# Swap by swap: an antibody against holo-[acyl-carrier-protein] synthase

The target, holo-[acyl-carrier-protein] synthase from Salmonella enteritidis PT4: MAILGLGTDIVEIARIEAVISRSGERLARRVLSDNEWAIWETHQQPVRFLAKRFAVKEAAAKAFGTGIRNGLAFNQFEVFNDELGKPRLRLWGEALTLAEKLGVAHMHVTLADERHYACATVILES

The starting antibody Fv: VH: EVQLVQSGAEVKKPGESLKISCKGSGYTFTSFWIAWVRQMPGKGLEWMGMIDPSLGDTRYSPSFQGQVTISADKSITTAYLQWSSLKASDTAMYYCARGEADDPNKLDYWGQGTLVTVSS VL: DIVMTQTPLSSPVTLGQPASISCRSSQSLQGSFGINLLSWLQQRPGQPPRLLIYKASDRASGVPDRFSGSGAGTDFTLKISRVEAEDVGVYYCMQLLQLPYTFGGGTKVEIK

The two are predicted to dock like this:
Amino acid sequence: MAILGLGTDIVEIARIEAVISRSGERLARRVLSDNEWAIWETHQQPVRFLAKRFAVKEAAAKAFGTGIRNGLAFNQFEVFNDELGKPRLRLWGEALTLAEKLGVAHMHVTLADERHYACATVILES
Amino acid sequence: EVQLVQSGAEVKKPGESLKISCKGSGYTFTSFWIAWVRQMPGKGLEWMGMIDPSLGDTRYSPSFQGQVTISADKSITTAYLQWSSLKASDTAMYYCARGEADDPNKLDYWGQGTLVTVSS
Amino acid sequence: DIVMTQTPLSSPVTLGQPASISCRSSQSLQGSFGINLLSWLQQRPGQPPRLLIYKASDRASGVPDRFSGSGAGTDFTLKISRVEAEDVGVYYCMQLLQLPYTFGGGTKVEIK
């Protein structure tokens, strides 16, 4: 068992709100998986939901060390919570292929937010 | 291991104040909304409102807006339902239930209920 | 407000026989990707409600497979394939599409 990567990201919630005000649902379509979108469309705190997802996916990209390019997209990184409220990460498509190539066996996610910011950390483990 | 434990039954007179509690344990309290649901004697279920304990953000059913106050103290993982002046028509069983903040499609764990009796 | 209408109000059934409960909403509960935001709850006598089904057809953890949910849009059904004595109680549908969340009036299942 070895740590293969670590990433953290901080997102200002007001900046996400400004992007939504400027471009509507375009950010959400780029960032959210289908399952996350289904939740987002009726969510009671949609700006915060998107900000939290964005933070996790940015942290994940940093942990992989690749950024979002060459067929990778944020919507291939799906965030969900388990029954105890612990955030988890599920991968699809090119993100899954990359994780398998790198030997990622476990992904650990933590997420925190306050009134103005969301912060996420992702650890990739063999 | 997830539990929602509510405060005990209450017998009150009209005009009195009351605050009942719902303590969550065995999970990350601030990751879930806490909803309050009323069941009048012999009747069905009514959604009263809910709170995000992380931020104190609340949503109320229009039928209960201004009639009750929903609050939470996340340091002791407890949500509250409060009346400033009870009416006889407030006699009911009150349940708390948790709803996932990031997946509000279900109320998956419920408290045991608090019976409130208001009689003159 | 979305009005939820349940039928029947009472469903007496013979032990071991199926039961079927209908729930109709005043507007579609279908969101994106075919997901319907409807839950079914069971309330046994003297007990709090218990989640049985969410998203119209997904069984909650620990719920026996004799319970199944189906339907889409405005029409939903809860089925109990073989009613057991422990299934006596009141069943509620609940929409979670928009605030205020609303329940059906309930269907009492009882053994004949």
């Amino acid at each position: 068992m070895a740590i293969l990567g670590l990433g953290t990201d901080i997102v200002e919630i007001a900046r996400i709100e400004a992007v939504i005000s400027r471009s509507g649902e375009r950010l959400a379509r780029r960032v959210l998986s289908d399952n996350e979108w289904a939740i987002w469309e009726t969510h009671q705190q949609p700006v915060r939901f998107l900000a939290k997802r964005f933070a996790v996916k940015e942290a994940a990209a940093k942990a992989f060390g690749t950024g979002i390019r060459n067929g990778l997209a944020f919507n291939q990184f799906e965030v969900f919570n388990d029954e105890l409220g612990k955030p988890r990460l599920r991968l699809w498509g090119e993100a899954l292929t990359l994780a398998e190539k790198l030997g990622v066996a476990h992904m650990h996610v933590t997420l925190a937010d306050e009134r103005h910011y969301a912060c996420a950390t992702v650890i990739l483990e063999s | 291991e997830v539990q929602l434990v509510q405060s005990g039954a209450e017998v009150k007179k009209p005009g009195e104040s009351l605050k009942i509690s719902c303590k969550g344990s065995g999970y990350t309290f601030t990751s879930f909304w806490i909803a309050w649901v009323r069941q009048m004697p012999g009747k069905g279920l009514e959604w009263m409102g809910m709170i995000d304990p992380s931020l104190g953000d609340t949503r109320y059913s229009p039928s209960f807006q201004g009639q009750v106050t929903i609050s939470a103290d996340k340091s002791i993982t407890t949500a509250y339902l409060q009346w400033s002046s009870l009416k006889a028509s407030d006699t009911a069983m009150y349940y708390c239930a948790r709803g996932e903040a990031d997946d509000p499609n279900k109320l998956d764990y419920w408290g045991q209920g608090t019976l409130v009796t208001v009689s003159s | 407000d979305i009005v939820m209408t349940q039928t029947p109000l009472s469903s007496p059934v013979t032990l071991g026989q199926p039961a079927s409960i209908s729930c109709r909403s005043s507007q579609s509960l279908q969101g994106s990707f075919g997901i319907n935001l409807l839950s079914w709850l069971q309330q046994r006598p003297g007990q709090p409600p218990r989640l049985l089904i969410y998203k119209a057809s997904d069984r909650a953890s620990g719920v026996p497979d004799r319970f199944s949910g189906s339907g889409a849009g405005t029409d939903f059904t809860l089925k109990i394939s073989r009613v057991e004595a422990e299934d006596v109680g009141v069943y509620y549908c609940m929409q979670l599409l928009q605030l205020p969340y609303t329940f059906g009036g309930g269907t009492k299942v009882e053994i004949k």

Antibody residues are labelled VH or VL, and unlabelled residues belong to the target. Numbering runs sequentially along each chain. Every structure and outcome here is computed, and none rests on a binding measurement.

The site spans helices, strands and loops. In the starting model, VH CDR1 rests against L84 and G85, VH CDR2 hydrogen-bonds to Q44 and Q45, and VH CDR3 reaches H43, F49 and R53. VL CDR1 meets the helix carrying W37 and E41. Each mutant is built on the current lead, the best design so far, and compared with it.

## 1. What do VH A101E, VL G31T and VL F33S do together?

Result: The mutant ranks higher and becomes the current lead.

VL G31 only grazed E41, whereas threonine hydrogen-bonds to it. VL S33 gives up the phenylalanine's contacts with D34 and W37, settles against A38 and bonds to E41 through both backbone and side chain. Small hydroxyl groups plausibly suit this carboxylate. VH E101 trades a backbone bond to H43 for a salt bridge with K52, though this mutant alone cannot apportion the credit.

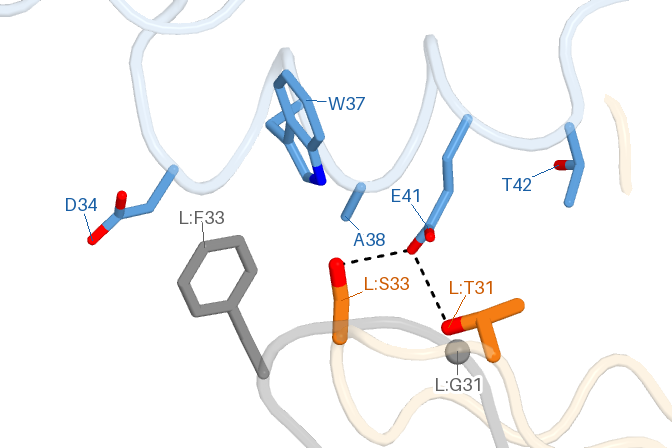
VL F33S and VL G31T near W37, A38 and E41, with old side chains gray, new ones orange and target residues blue. Here and below, any dashes link polar atoms that lie close in one sampled model; the text counts only contacts that most of the models share.

## 2. How does leucine fare in VL T31L?

Result: It is expected to be a weaker binder, so threonine stays.

The leucine side chain cannot hydrogen-bond to E41 and only brushes the helix. Elsewhere, VH T28 and VH S31 lose bonds to the backbone of L84 and G85. The hydroxyl appears more useful here than extra hydrocarbon.

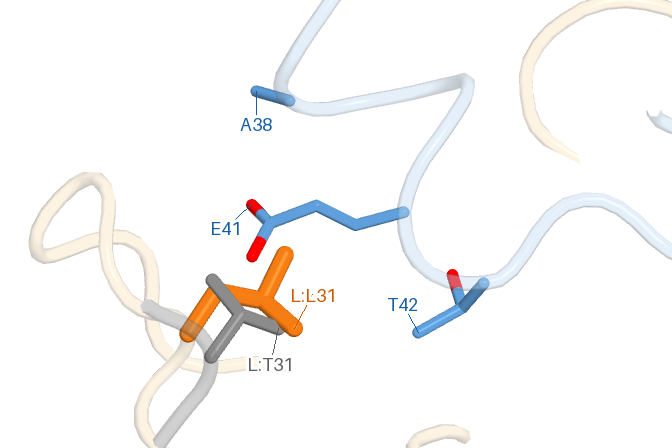
VL T31L beside A38, E41 and T42.

## 3. What comes of combining VH T28I, VH L55N and VH E101D?

Result: The ranking is about the same, and the current lead stays.

VH I28 keeps the backbone pairing with L84, loses the hydroxyl's bond and leans on K86 instead of G85. VH N55 gives up the leucine's close fit against R48, E114 and R115. The shorter VH D101 exchanges the K52 salt bridge for a backbone bond to H43. These changes may be minor, or may cancel.

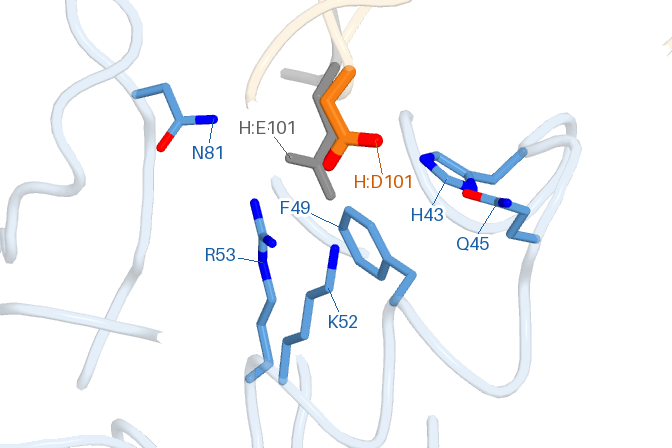
VH E101D among H43, F49, K52 and R53.

## 4. What does an aromatic ring do in VH S54Y?

Result: The swap is strongly disfavored by the calculation and is dropped.

Serine scarcely reached D113. Tyrosine lies against D113 and E114 and hydrogen-bonds to both, while new salt bridges form elsewhere with R48 and R115. VH W33 does lose its contact with Q44, but the contacts do not explain so large a fall.

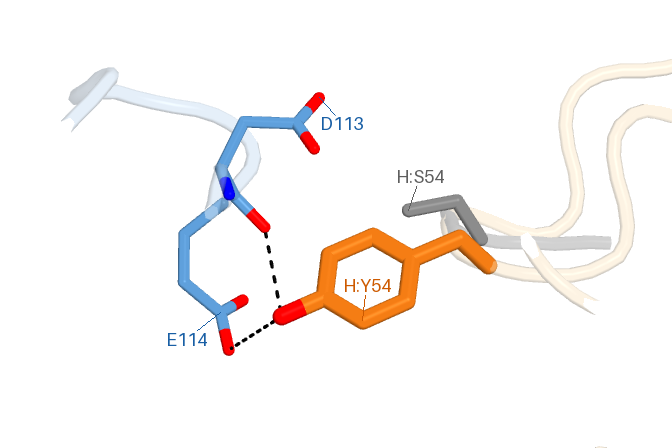
VH S54Y beside D113 and E114.

## 5. What happens when VH E101A restores the original alanine?

Result: The mutant ranks about level with the current lead, which is kept.

The K52 salt bridge disappears and the backbone bond to H43 returns. Because this mutant differs from the start only by VL G31T and VL F33S, that pair appears to account for the first mutant's gain.

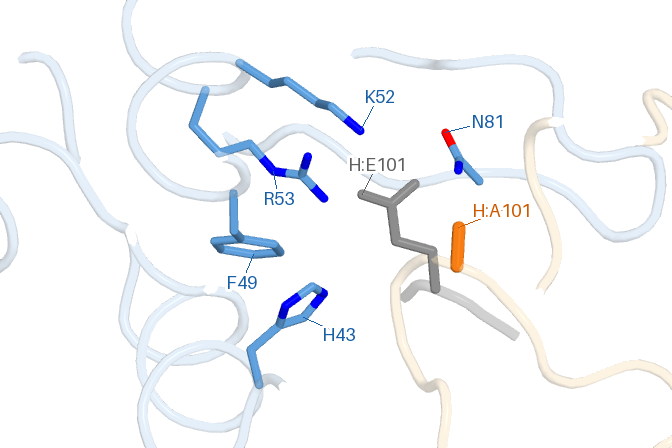
VH E101A with H43, K52 and R53 nearby.

## 6. How do VH F32Y and VH D102E behave as a pair?

Result: Together they rank lower, and neither is kept.

VH Y32 stays against L84 and G85 and adds bonds to the backbone of E83 and G85. VH E102 retains the R53 salt bridge and reaches the backbone of F80 and N81. However, VH R98 and VH Y109 both lose their bonds to E83, so the new contacts may come at the expense of an established network.

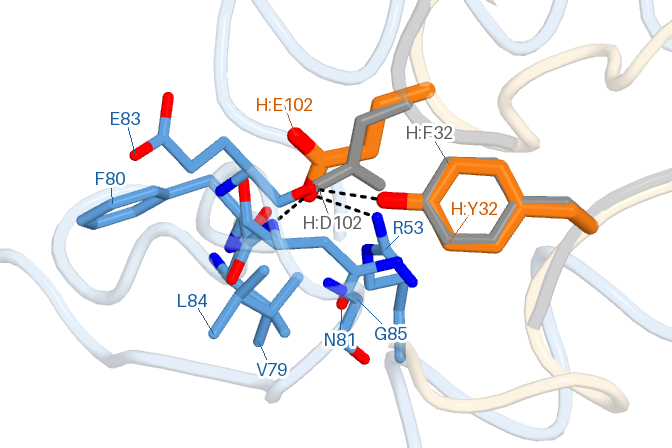
VH D102E and VH F32Y with R53, F80, N81, E83, L84 and G85.

## 7. What does a hydrophobic side chain change in VH E101L?

Result: Predicted binding is essentially unchanged, so glutamate remains.

Like alanine, leucine forgoes the K52 salt bridge and bonds to H43 through its backbone. Neighboring VH D102 also gains a bond to H43. Again, the charge at VH 101 looks dispensable.

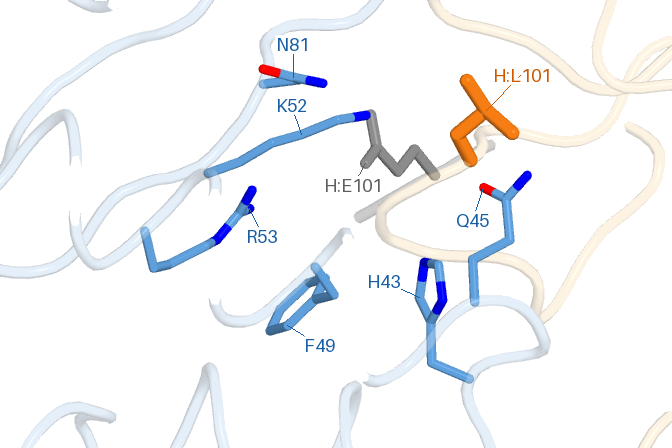
VH E101L among H43, Q45, F49 and K52.

## 8. What does VH D102E do alone?

Result: The calculation has no clear preference, and aspartate stays.

The longer acid preserves the R53 salt bridge and adds contact with F49, suggesting that either carboxylate can serve here. The loss in mutant 6 therefore points to VH F32Y, or to the two swaps in combination.

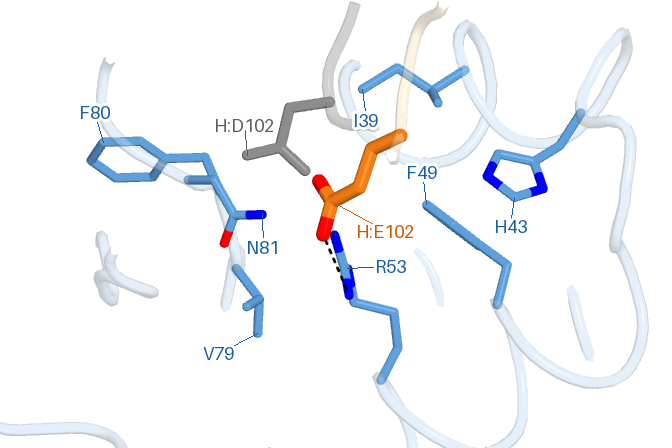
VH D102E near I39, F49, R53 and N81.

## 9. Where do VH T28I, VH E101A and VL L97F leave the design?

Result: It ranks about where it was, and none of the swaps is adopted.

VH I28 again trades its side-chain bond to L84 for contact with K86, and VH A101 trades the K52 bridge for the H43 backbone bond. VH D102 picks up K52 instead. At VL 97, phenylalanine only skims T42, as leucine did.

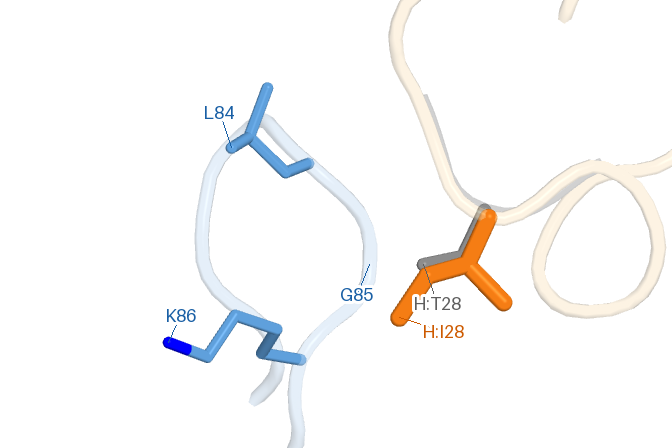
VH T28I alongside L84, G85 and K86.

## 10. What if VH T28I is paired with VH P104H?

Result: This mutant is expected to be a stronger binder and becomes the current lead.

Proline had no consistent contact with the target. VH H104 rests on I39 and hydrogen-bonds to T42 and the backbone of A38, using a ring that offers both a flat surface and polar nitrogens. VH I28 keeps the L84 backbone pairing and touches G85 and K86, while VH E101 shifts from K52 to H43.

Both earlier mutants containing VH T28I were neutral, which hints at a role for histidine, but neither swap is tested alone.

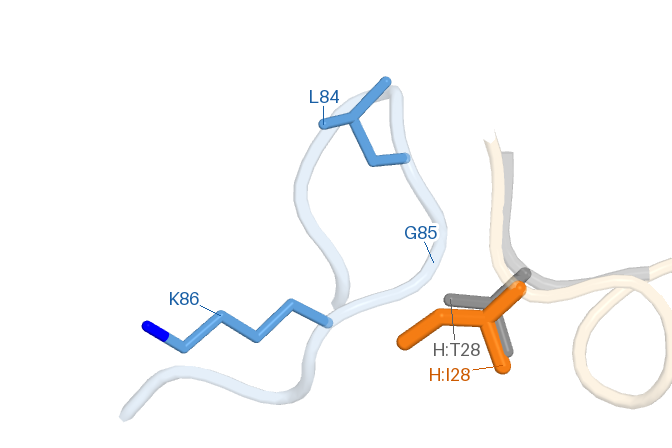
VH T28I next to L84, G85 and K86.

## 11. What is the effect of VH D52Y, VH L55D and VH D103N?

Result: The trio is disfavored by the calculation and set aside.

VH Y52 replaces a hydrogen bond to Q45 with simple contact and bonds to K52. VH D55 gains a Q45 bond and an R48 salt bridge but leaves E114 and R115. Neither residue at VH 103 engages the target consistently. Losing the leucine's contacts may matter, although the swaps cannot be separated.

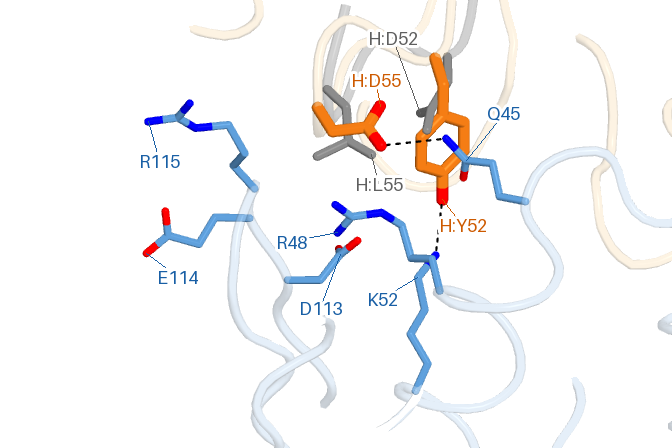
VH L55D and VH D52Y with Q45, R48, K52, E114 and R115.

## 12. How does a positive charge fare in VH S54K?

Result: The ranking hardly moves, so serine is retained.

In the current lead, serine hydrogen-bonds to D113. Lysine makes a salt bridge there instead, while VH L55 loses contact with R115 and VH D102 with I39. One polar interaction may simply substitute for another. Since flexible lysine is tolerated, tyrosine's earlier penalty may reflect shape more than length.

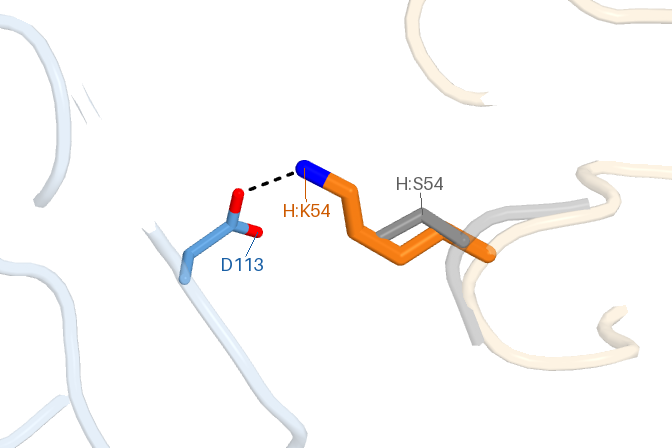
VH S54K beside D113.

## 13. What follows from VH L55D with VH G99V?

Result: Weaker binding is predicted, and the current lead stands.

VH D55 again engages Q45 and R48 at the cost of E114 and R115. VH 99 has no lasting target contact as either glycine or valine, so any effect there is probably indirect, perhaps through loop shape.

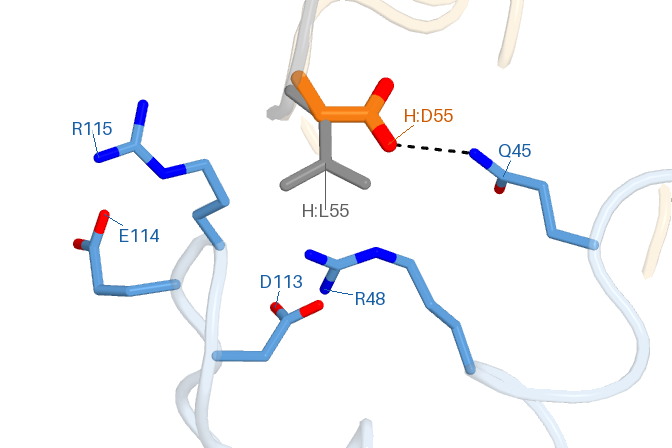
VH L55D among Q45, R48, E114 and R115.

## 14. And VH L55D with VH D102E?

Result: This pair ranks far lower and is discarded.

VH D55 makes the same trade as before. VH E102 keeps the R53 bridge and the bond to the N81 backbone but loses I39. VH D102E alone was neutral on the earlier lead, so suspicion falls on VH D55 or the combination. An acid near D113 and E114 may be unwelcome, which would fit the tolerance of uncharged asparagine in mutant 3.

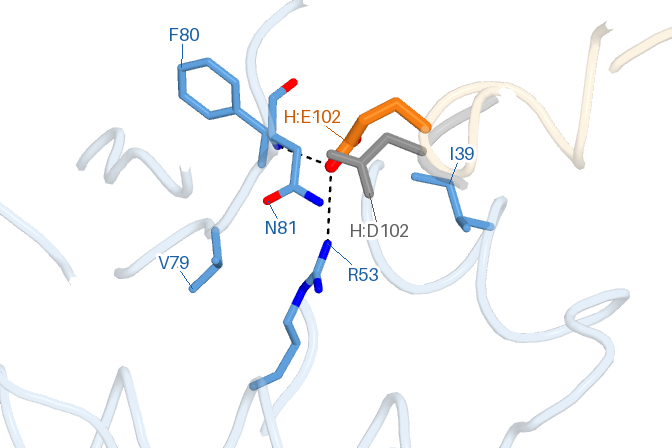
VH D102E near I39, R53, F80 and N81.

## 15. How do VH D102I, VH H104K and VL S32Y play out?

Result: The mutant is expected to be a much weaker binder, and all three swaps are dropped.

VH I102 still touches I39 and F80 but cannot form the R53 salt bridge, and it loses the N81 bond. VH K104 moves from A38 and I39 toward H43 and Q44. VL Y32 holds E41 only through its backbone. Several polar contacts vanish at once, and new bridges from VH E101 to K52 and R53 apparently fail to compensate.

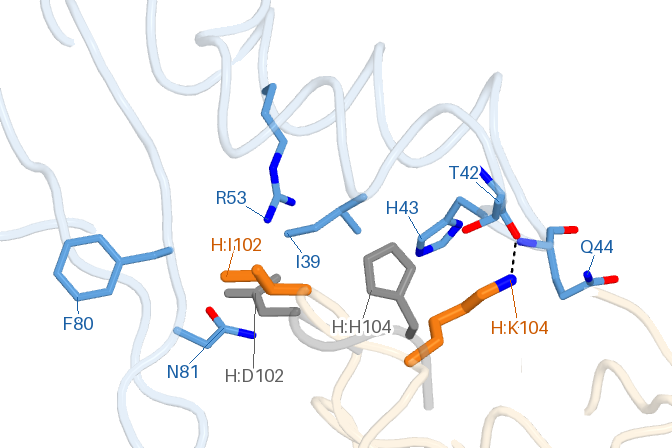
VH D102I and VH H104K with I39, T42, H43, Q44, R53 and N81.

## 16. What does removing a charge do in VH R59L?

Result: The two designs rank about equally, and arginine stays.

Arginine hydrogen-bonds to the side chain and backbone of Q44, whereas leucine simply rests against it. Those bonds seem replaceable, perhaps because exposed polar groups can bond to water nearly as well.

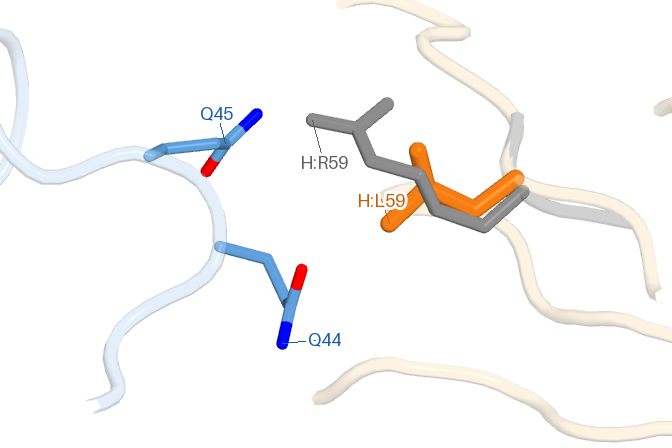
VH R59L beside Q44 and Q45.

## 17. What does a branched side chain do in VH E101I?

Result: The swap is slightly favored by the calculation and is carried forward.

Glutamate's side-chain bond to H43 gives way to a backbone bond. VH D102 loses I39 but gains an H43 bond, contact with F49 and a salt bridge with K52. The small benefit may come from this repositioning of its neighbor. Alanine and leucine were neutral on the earlier lead, so hydrophobicity alone is an unlikely explanation.

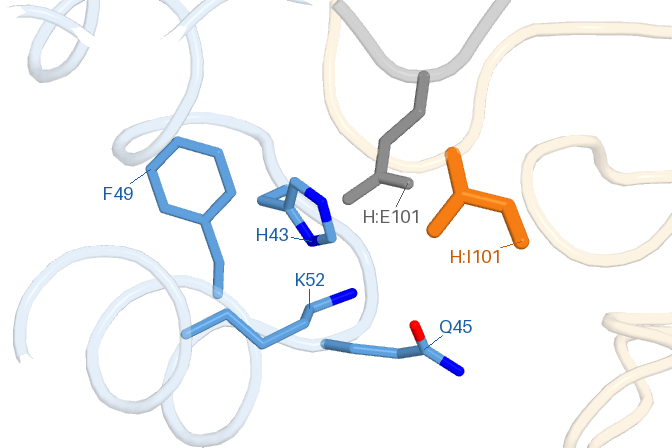
VH E101I among H43, Q45, F49 and K52.

## The final design

The best design overall is mutant 17: VH: EVQLVQSGAEVKKPGESLKISCKGSGYIFTSFWIAWVRQMPGKGLEWMGMIDPSLGDTRYSPSFQGQVTISADKSITTAYLQWSSLKASDTAMYYCARGEIDDHNKLDYWGQGTLVTVSS VL: DIVMTQTPLSSPVTLGQPASISCRSSQSLQTSSGINLLSWLQQRPGQPPRLLIYKASDRASGVPDRFSGSGAGTDFTLKISRVEAEDVGVYYCMQLLQLPYTFGGGTKVEIK

It carries VH T28I, VH A101I, VH P104H, VL G31T and VL F33S. It ranks far higher than the start, and its interface is modelled with confidence.

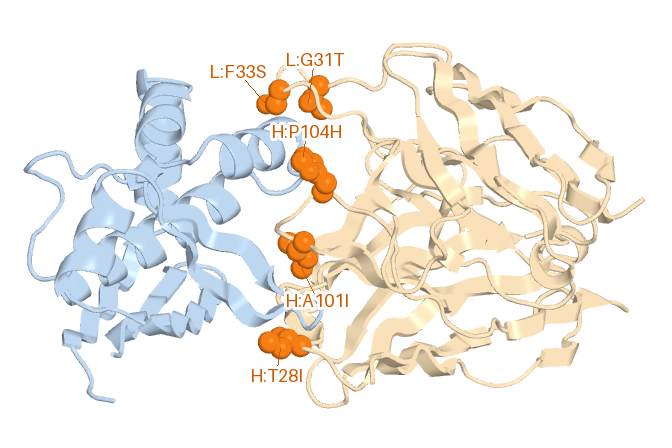
The whole final complex, with the target pale blue, the binder pale orange and side chains that differ from the start as orange spheres.

## What this target wants from a binder

The predictions favor small hydroxyl side chains at VL 31, 32 and 33, gathered around E41. On the same helix they favor histidine at VH 104, against A38 and I39, at least alongside VH I28. That isoleucine pairs its backbone with L84, while aromatic VH Y27 and VH F32 cover the same residue.

Facing K52 and R53, the preferred designs keep an acid at VH 102. VH 101 needs no charge and can reach H43 through its backbone, with isoleucine slightly ahead of glutamate. These designs also retain the aspartates at VH 52 and 57 that bond to Q45, leucine at VH 55, and the bonds from VH R98 and VH Y109 to E83.

The calculation argues against leucine at VL 31 and, strongly, tyrosine at VH 54. Evidence from combined swaps also cautions against aspartate at VH 55, tyrosine at VH 32, and replacing VH D102, VH H104 and VL S32 together. Extra hydrogen bonds and salt bridges alone are a poor guide at this site, since several mutants gain them and still rank lower.